The target is the transcriptional antiterminator Rof from Oceanospirillales.

Target sequence: MPDADPFILDCDLHDYLEIACLFHYRVRLILTDQAPVEGVARTTLTESGSREWLRLDIGSEHRDIELHRLKQLEVLTPNARFREVRFR

Starting binder, a 63-residue minibinder: GIRLVRVKEYREPGRYRFIFYLEKDGEEYEVRVAVNANSSVTLDRAFRKLSRMMPLLEEAINQ

Backbone model:
């Protein structure tokens, strides 16, 4: 695998996020300029073609985290297909 | 088996995103992929990613 290009990693980011949502992994998100957030990955959401969000279920509520704010995702669900992804 | 119902395409700076809408046994599923927009074969690459995701989707459904 060649050294990661930030542009290429954004496409691979979608793969990992999609896997987390398909299996409903519990994840911990490390964010820029904010405290970490934990929750169950539910889906990604798209606004008018340019901004994309990851929806986390947190108890009985949800939070939508814009993808450009992700620094790292850690998978907390045991026996997952991956353990962590670094975005920055 | 799983049937592809609809595909939506979103053009973004430097990439495309696709949403594949799938159906199995009356239930609907979505698989989302992103591909680089610097290639004339973006749809083909999106289908290749879908193909890699399909076994994972089937496994998740059966759990």

All structures and binding changes here come from a computational model assessing predicted interfaces, and none is measured.

In the L57V mutant, predicted recognition of the target is poorer than in the baseline, the best design so far and at this point the starting binder. Leu57, on the binder's helix, just grazes the target's Leu22, and with valine the model cannot place the binder confidently. Valine is shorter and less suited to a helix, and either property may matter.

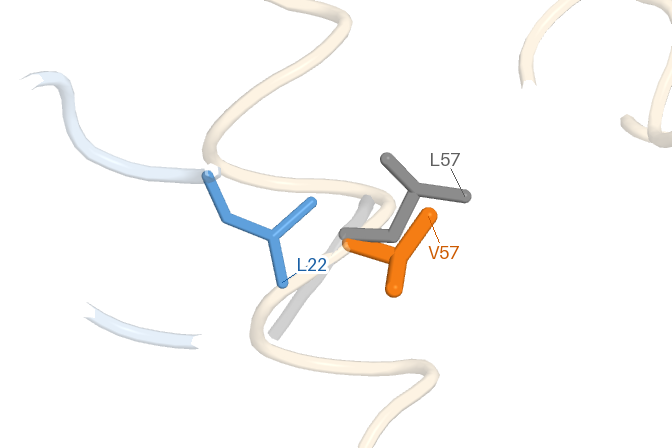
Binder substitution L57V beside the target's Leu22, with the old side chain gray, the new one orange and the target blue. Here and below, any dashes link polar atoms that lie close in one sampled model; the text follows the consensus of the predictions, so the two can differ.

Computationally, the binder carrying R52H and M53H binds unfavorably compared with the baseline. On the binder's helix, Arg52 only brushes the target's Asp15, while Met53 rests against Asp15, Glu18 and Ile19. No reliable complex emerges. A rigid, polar histidine may cover Ile19 less well than methionine, but the two substitutions cannot be separated.

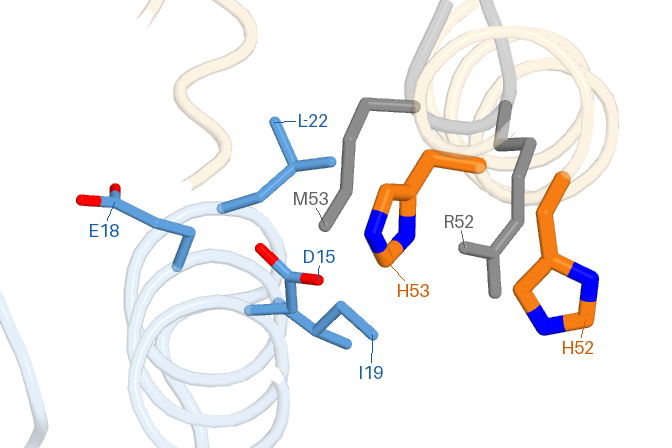
R52H and M53H with the target's Asp15, Glu18, Ile19 and Leu22.

For Y10F, the model predicts improved binding. Tyr10, on the binder's first strand, has no lasting contact, whereas phenylalanine packs against the target's Thr46. The binder's Arg15 also gains a hydrogen bond to the backbone of the target's Leu9. Removing the hydroxyl plausibly lets the ring settle against the threonine. This mutant becomes the baseline.

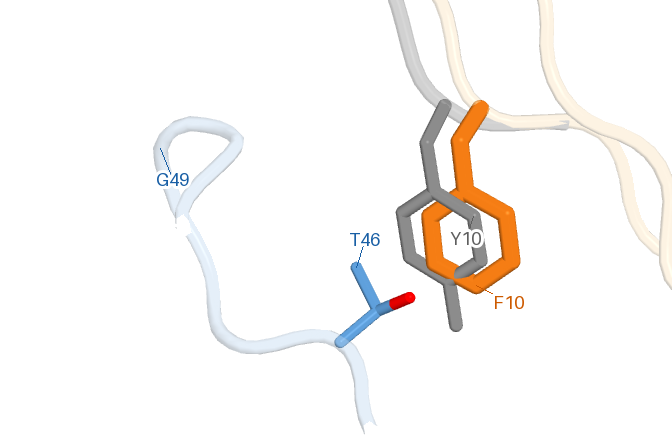
Y10F with the target's Thr46 and Gly49.

When P13E is modeled, the complex is destabilized. Pro13 lies in a binder loop with no persistent target contact, so contacts do not explain why the mutant's placement becomes uncertain. The loop may miss proline's rigidity.

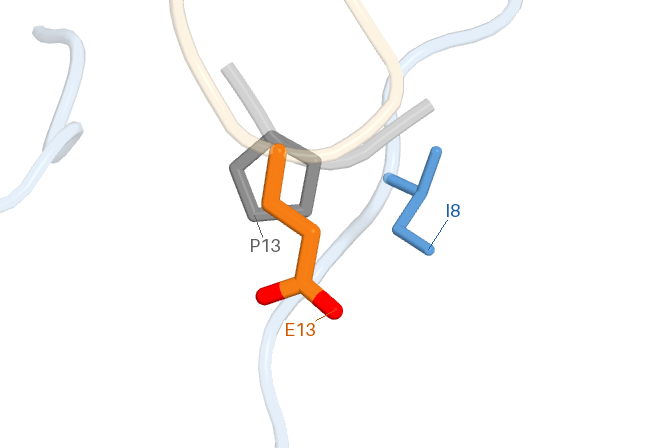
P13E near the target's Ile8.

One would expect the mutant with E12Q, K49E and A60K to bind much more weakly than the baseline, and it has no dependable binding mode. In the baseline, binder Glu12 lies against the target's Ser50 and binder Ala60 against Phe23. Lys49, on the binder's helix, hydrogen-bonds to the backbone of the target's Cys11 and forms salt bridges with Asp12 and Asp15. A glutamate facing these aspartates should be repelled, which makes K49E a likely, though unproven, cause.

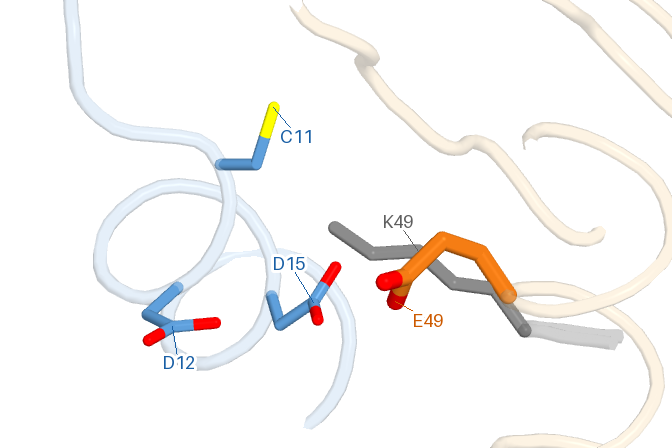
K49E with the target's Cys11, Asp12 and Asp15.

With L56N and Q63M, predicted recognition is far poorer than in the baseline. The binder's helical Leu56 nestles among the target's Ile19, Phe23 and Arg81, and its terminal Gln63 also leans on Phe23. The model finds no convincing arrangement for the mutant. Polar asparagine seems ill suited to this largely hydrophobic patch, although Q63M may contribute.

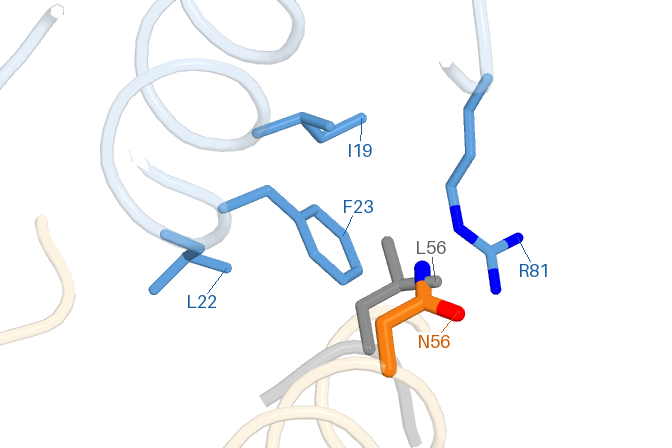
L56N, overlaid on the earlier design's pose, with the target's Ile19, Leu22, Phe23 and Arg81.

In the calculation, the binder carrying R15K, V35W and R52F compares unfavorably with the baseline, and its position is unresolved. Arg15, on the binder's second strand, bonds to the target's Leu9 backbone, packs against Cys11 and pairs with Glu52. Binder Val35 and Arg52 only skim the target's Cys11 and Asp15, respectively. Lysine keeps the charge but lacks arginine's broad hydrogen-bonding group, and tryptophan may be too bulky. Neither explanation is tested alone.

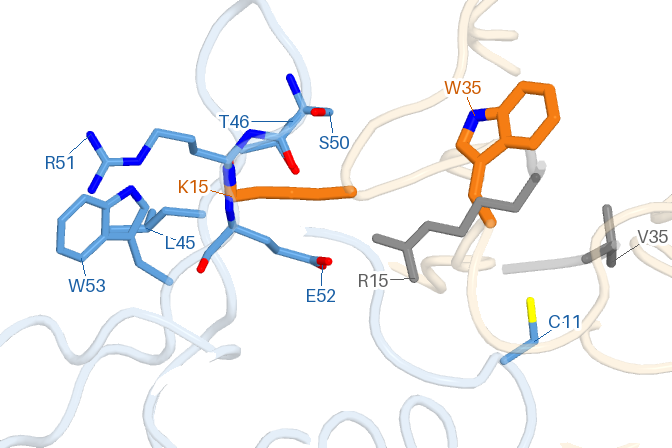
R15K and V35W, overlaid on the earlier design's pose, with target residues including Cys11, Thr46 and Glu52.

The prediction for R15A, R32K and N36G is severely impaired binding, with no trustworthy complex. Arg32, on the binder's third strand, holds the target's Glu18 through a backbone hydrogen bond, packing and a salt bridge, and also hydrogen-bonds to Thr43 and Thr44. Lysine probably cannot serve all these partners. Meanwhile, alanine removes the binder's Arg15 side chain and glycine replaces Asn36, which grazes the target's Cys11, so the blame may be shared.

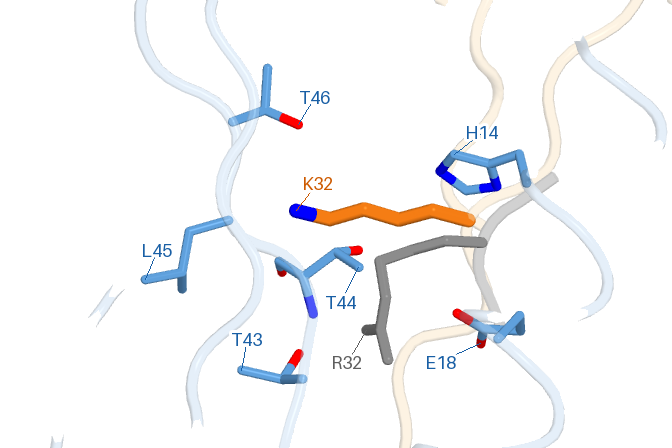
R32K, overlaid on the earlier design's pose, with target residues including Glu18, Thr43 and Thr44.

Modeling K49R with E59M strongly destabilizes the complex and leaves the binder's placement in doubt. Arginine preserves the charge of binder Lys49, but may fit differently among the target's Cys11, Asp12 and Asp15. Glu59, on the binder's helix, packs against the target's Phe23 and forms a salt bridge with Arg81, which methionine cannot make. Either change could be responsible.

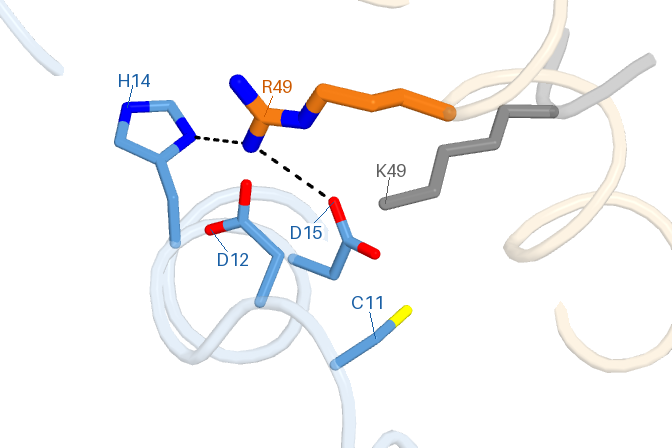
K49R with the target's Cys11, Asp12, His14 and Asp15.

The mutant combining E12R, R17E and E59K is expected to bind far more weakly than the baseline, and no clear binding mode appears. Binder Glu12 normally touches the target's Ser50. Arg17, on the binder's second strand, hydrogen-bonds to the target's Thr46 and pairs with Glu52, while binder Glu59 pairs with Arg81. Reversing the charges at 17 and 59 presumably turns attraction into repulsion.

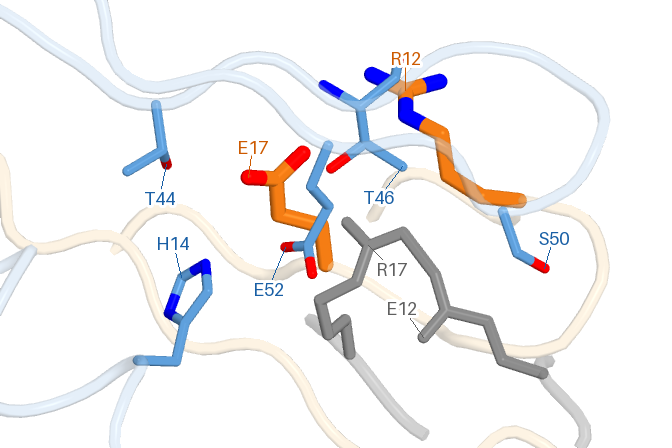
R17E and E12R with target residues including Thr46, Ser50 and Glu52.

In the mutant with P13E and A34L, predicted recognition is greatly improved over the baseline. Binder Glu13 only just reaches the target's Ser50. Leu34, on the third strand, packs against the target's Cys11 and His14 as alanine did, but offers more nonpolar surface. Since P13E alone is unfavorable, the gain points to leucine, perhaps because it fills this site better. It comes despite the loss of the binder's Arg15 salt bridge to Glu52, Arg17 hydrogen bond to Thr46 and Arg32 backbone bond to Glu18. Both substitutions enter the baseline.

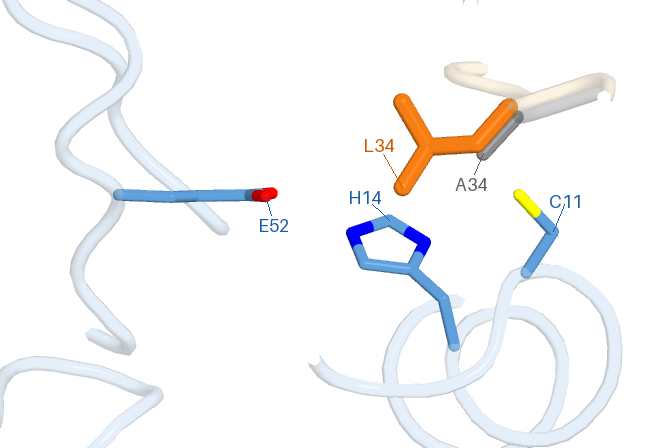
A34L with the target's Cys11, His14 and Glu52.

Computationally, the binder carrying E59N fares much worse than the baseline and cannot be positioned with confidence. Here position 59 changes alone. Asparagine is shorter than glutamate and neutral, so it cannot keep the salt bridge to the target's Arg81 and may pack less well against Phe23. Loss of this charge pair would also fit the mutants containing E59M and E59K.

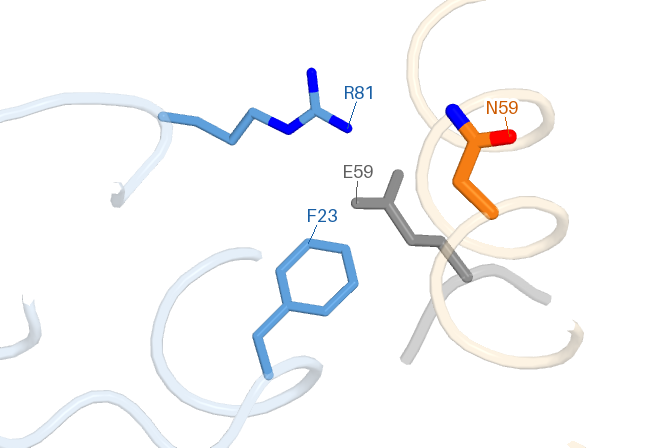
E59N with the target's Phe23 and Arg81.

For E28P with N36P, the model reports improved binding. Both positions belong to the binder's third strand. Residue 28 makes no steady target contact before or after, whereas Pro36 packs against the target's Cys11, which asparagine only grazed. Binder Gln63 also regains contact with the target's Phe23. Closer packing or a stiffer backbone may help, but neither proline is tested alone. Both are carried forward.

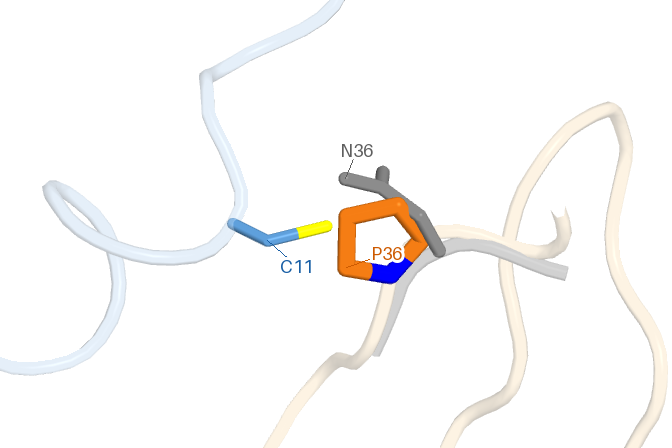
N36P with the target's Cys11.

When R11K and R52F are modeled together, the complex is essentially unaffected. Binder residue 11, on the first strand, has no regular target contact in either form. Arg52 now has none either, and phenylalanine merely brushes the target's Ile19. Both positions appear peripheral, and the baseline is unchanged.

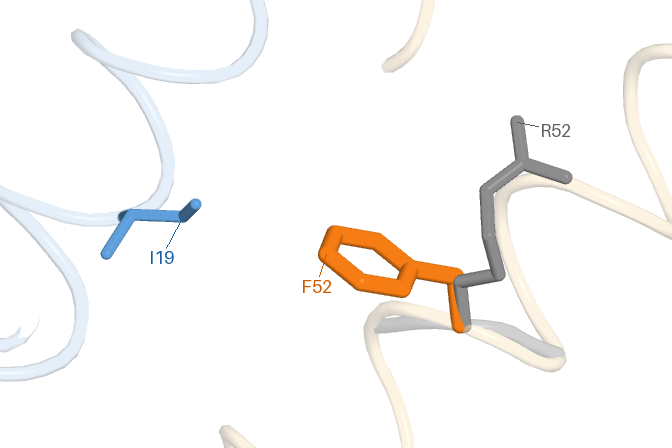
R52F with the target's Ile19.

One would expect the R15S mutant to bind far more weakly than the baseline. Binder Arg15 hydrogen-bonds to the target's Leu9 backbone and packs against Cys11, whereas serine loses the bond and hardly reaches Cys11. The baseline already lacks this arginine's salt bridge to the target's Glu52, so its value seems to lie in reach and hydrogen bonding rather than charge alone.

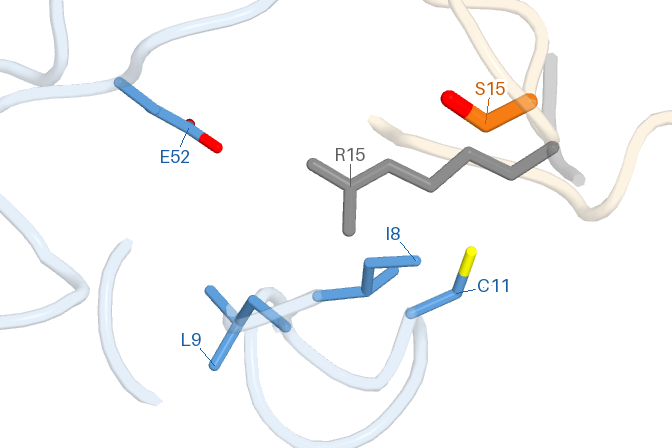
R15S with the target's Ile8, Leu9, Cys11 and Glu52.

With R11K, V31I and M53L, predicted recognition is improved over the baseline. Binder Lys11 has no steady contact, and Ile31 skims the target's Glu18 just as valine did. Binder Met53 packs against the target's Glu18 and Ile19, while leucine keeps only Ile19, and binder Gln63 leaves Phe23. The contacts do not explain the gain, though leucine may suit the nonpolar Ile19 well. All three substitutions join the baseline.

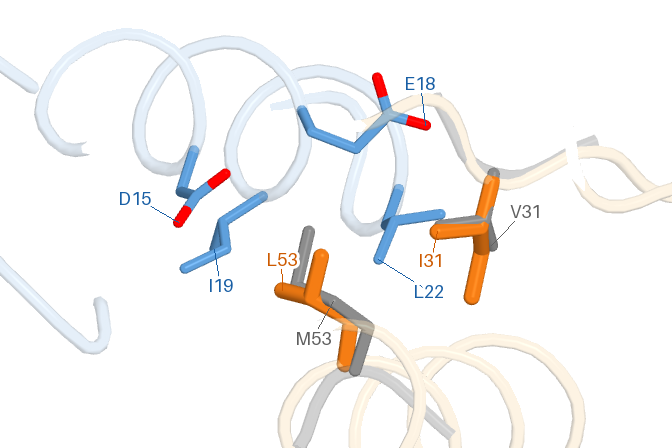
M53L and V31I with the target's Asp15, Glu18, Ile19 and Leu22.

In the calculation, the binder carrying R32Y and L53H compares very unfavorably with the baseline, yielding no credible complex. Tyrosine cannot reproduce the salt bridge from binder Arg32 to the target's Glu18 and may also miss Thr43. Histidine again brings a polar ring toward the target's Ile19. Both are plausible liabilities.

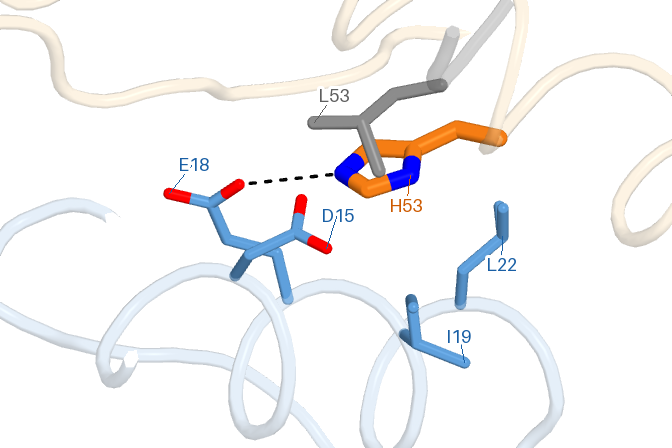
L53H with the target's Asp15, Glu18, Ile19 and Leu22.

The prediction for L34A, F47L and L53M is greatly impaired binding. Binder Ala34 still touches the target's Cys11 and His14, residue 47 has no steady target contact, and Met53 spreads over Asp15, Glu18 and Ile19. The binder's Arg15 and Arg17 even recover their bonds to Glu52 and Thr46, although Leu57 stops packing against the target's Leu22. More contacts need not mean a better interface. Losing Leu34 is a likely cause, given its earlier benefit, but the other substitutions may contribute.

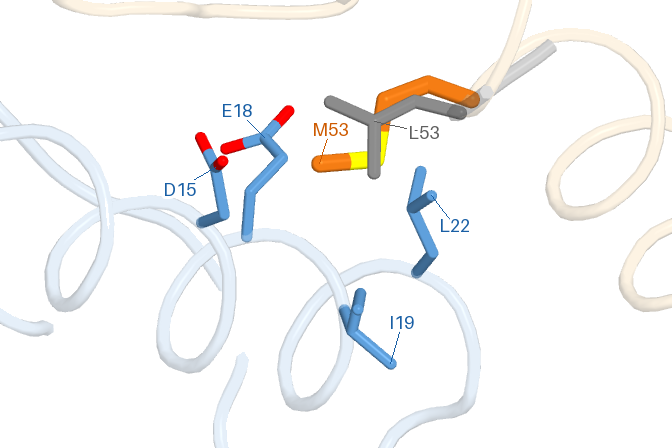
L53M with the target's Asp15, Glu18, Ile19 and Leu22.

The best design overall carries Y10F, R11K, P13E, E28P, V31I, A34L, N36P and M53L. It has a confidently modeled interface and is predicted to bind far better than the starting binder.

Final sequence: GIRLVRVKEFKEEGRYRFIFYLEKDGEPYEIRVLVPANSSVTLDRAFRKLSRLMPLLEEAINQ

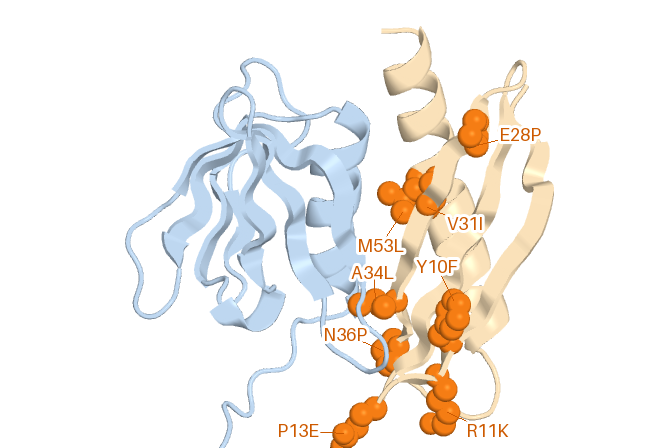
The final complex, with the target pale blue, the binder pale orange and side chains that differ from the start as orange spheres.

Against this target, the predictions favor nonpolar packing flanked by well-matched charges. On the binder's strands, they favor leucine at 34 against the target's Cys11 and His14, with Pro36 alongside, and phenylalanine over tyrosine at 10. Along the binder's helix, Leu53, Leu56, Leu57 and Ala60 cover the target's Ile19, Leu22 and Phe23.

Around this packing, binder Arg15 reaches the target's Leu9 backbone, Arg17 pairs with Glu52, Arg32 with Glu18, Lys49 with Asp12 and Asp15, and Glu59 with Arg81. Single substitutions support Arg15 and Glu59 directly, while the evidence for the other charges comes from combined changes. The predictions argue against reversing or removing these charges, assuming that lysine and arginine are interchangeable at the interface, shortening the leucines, and placing polar side chains against the target's hydrophobic patch.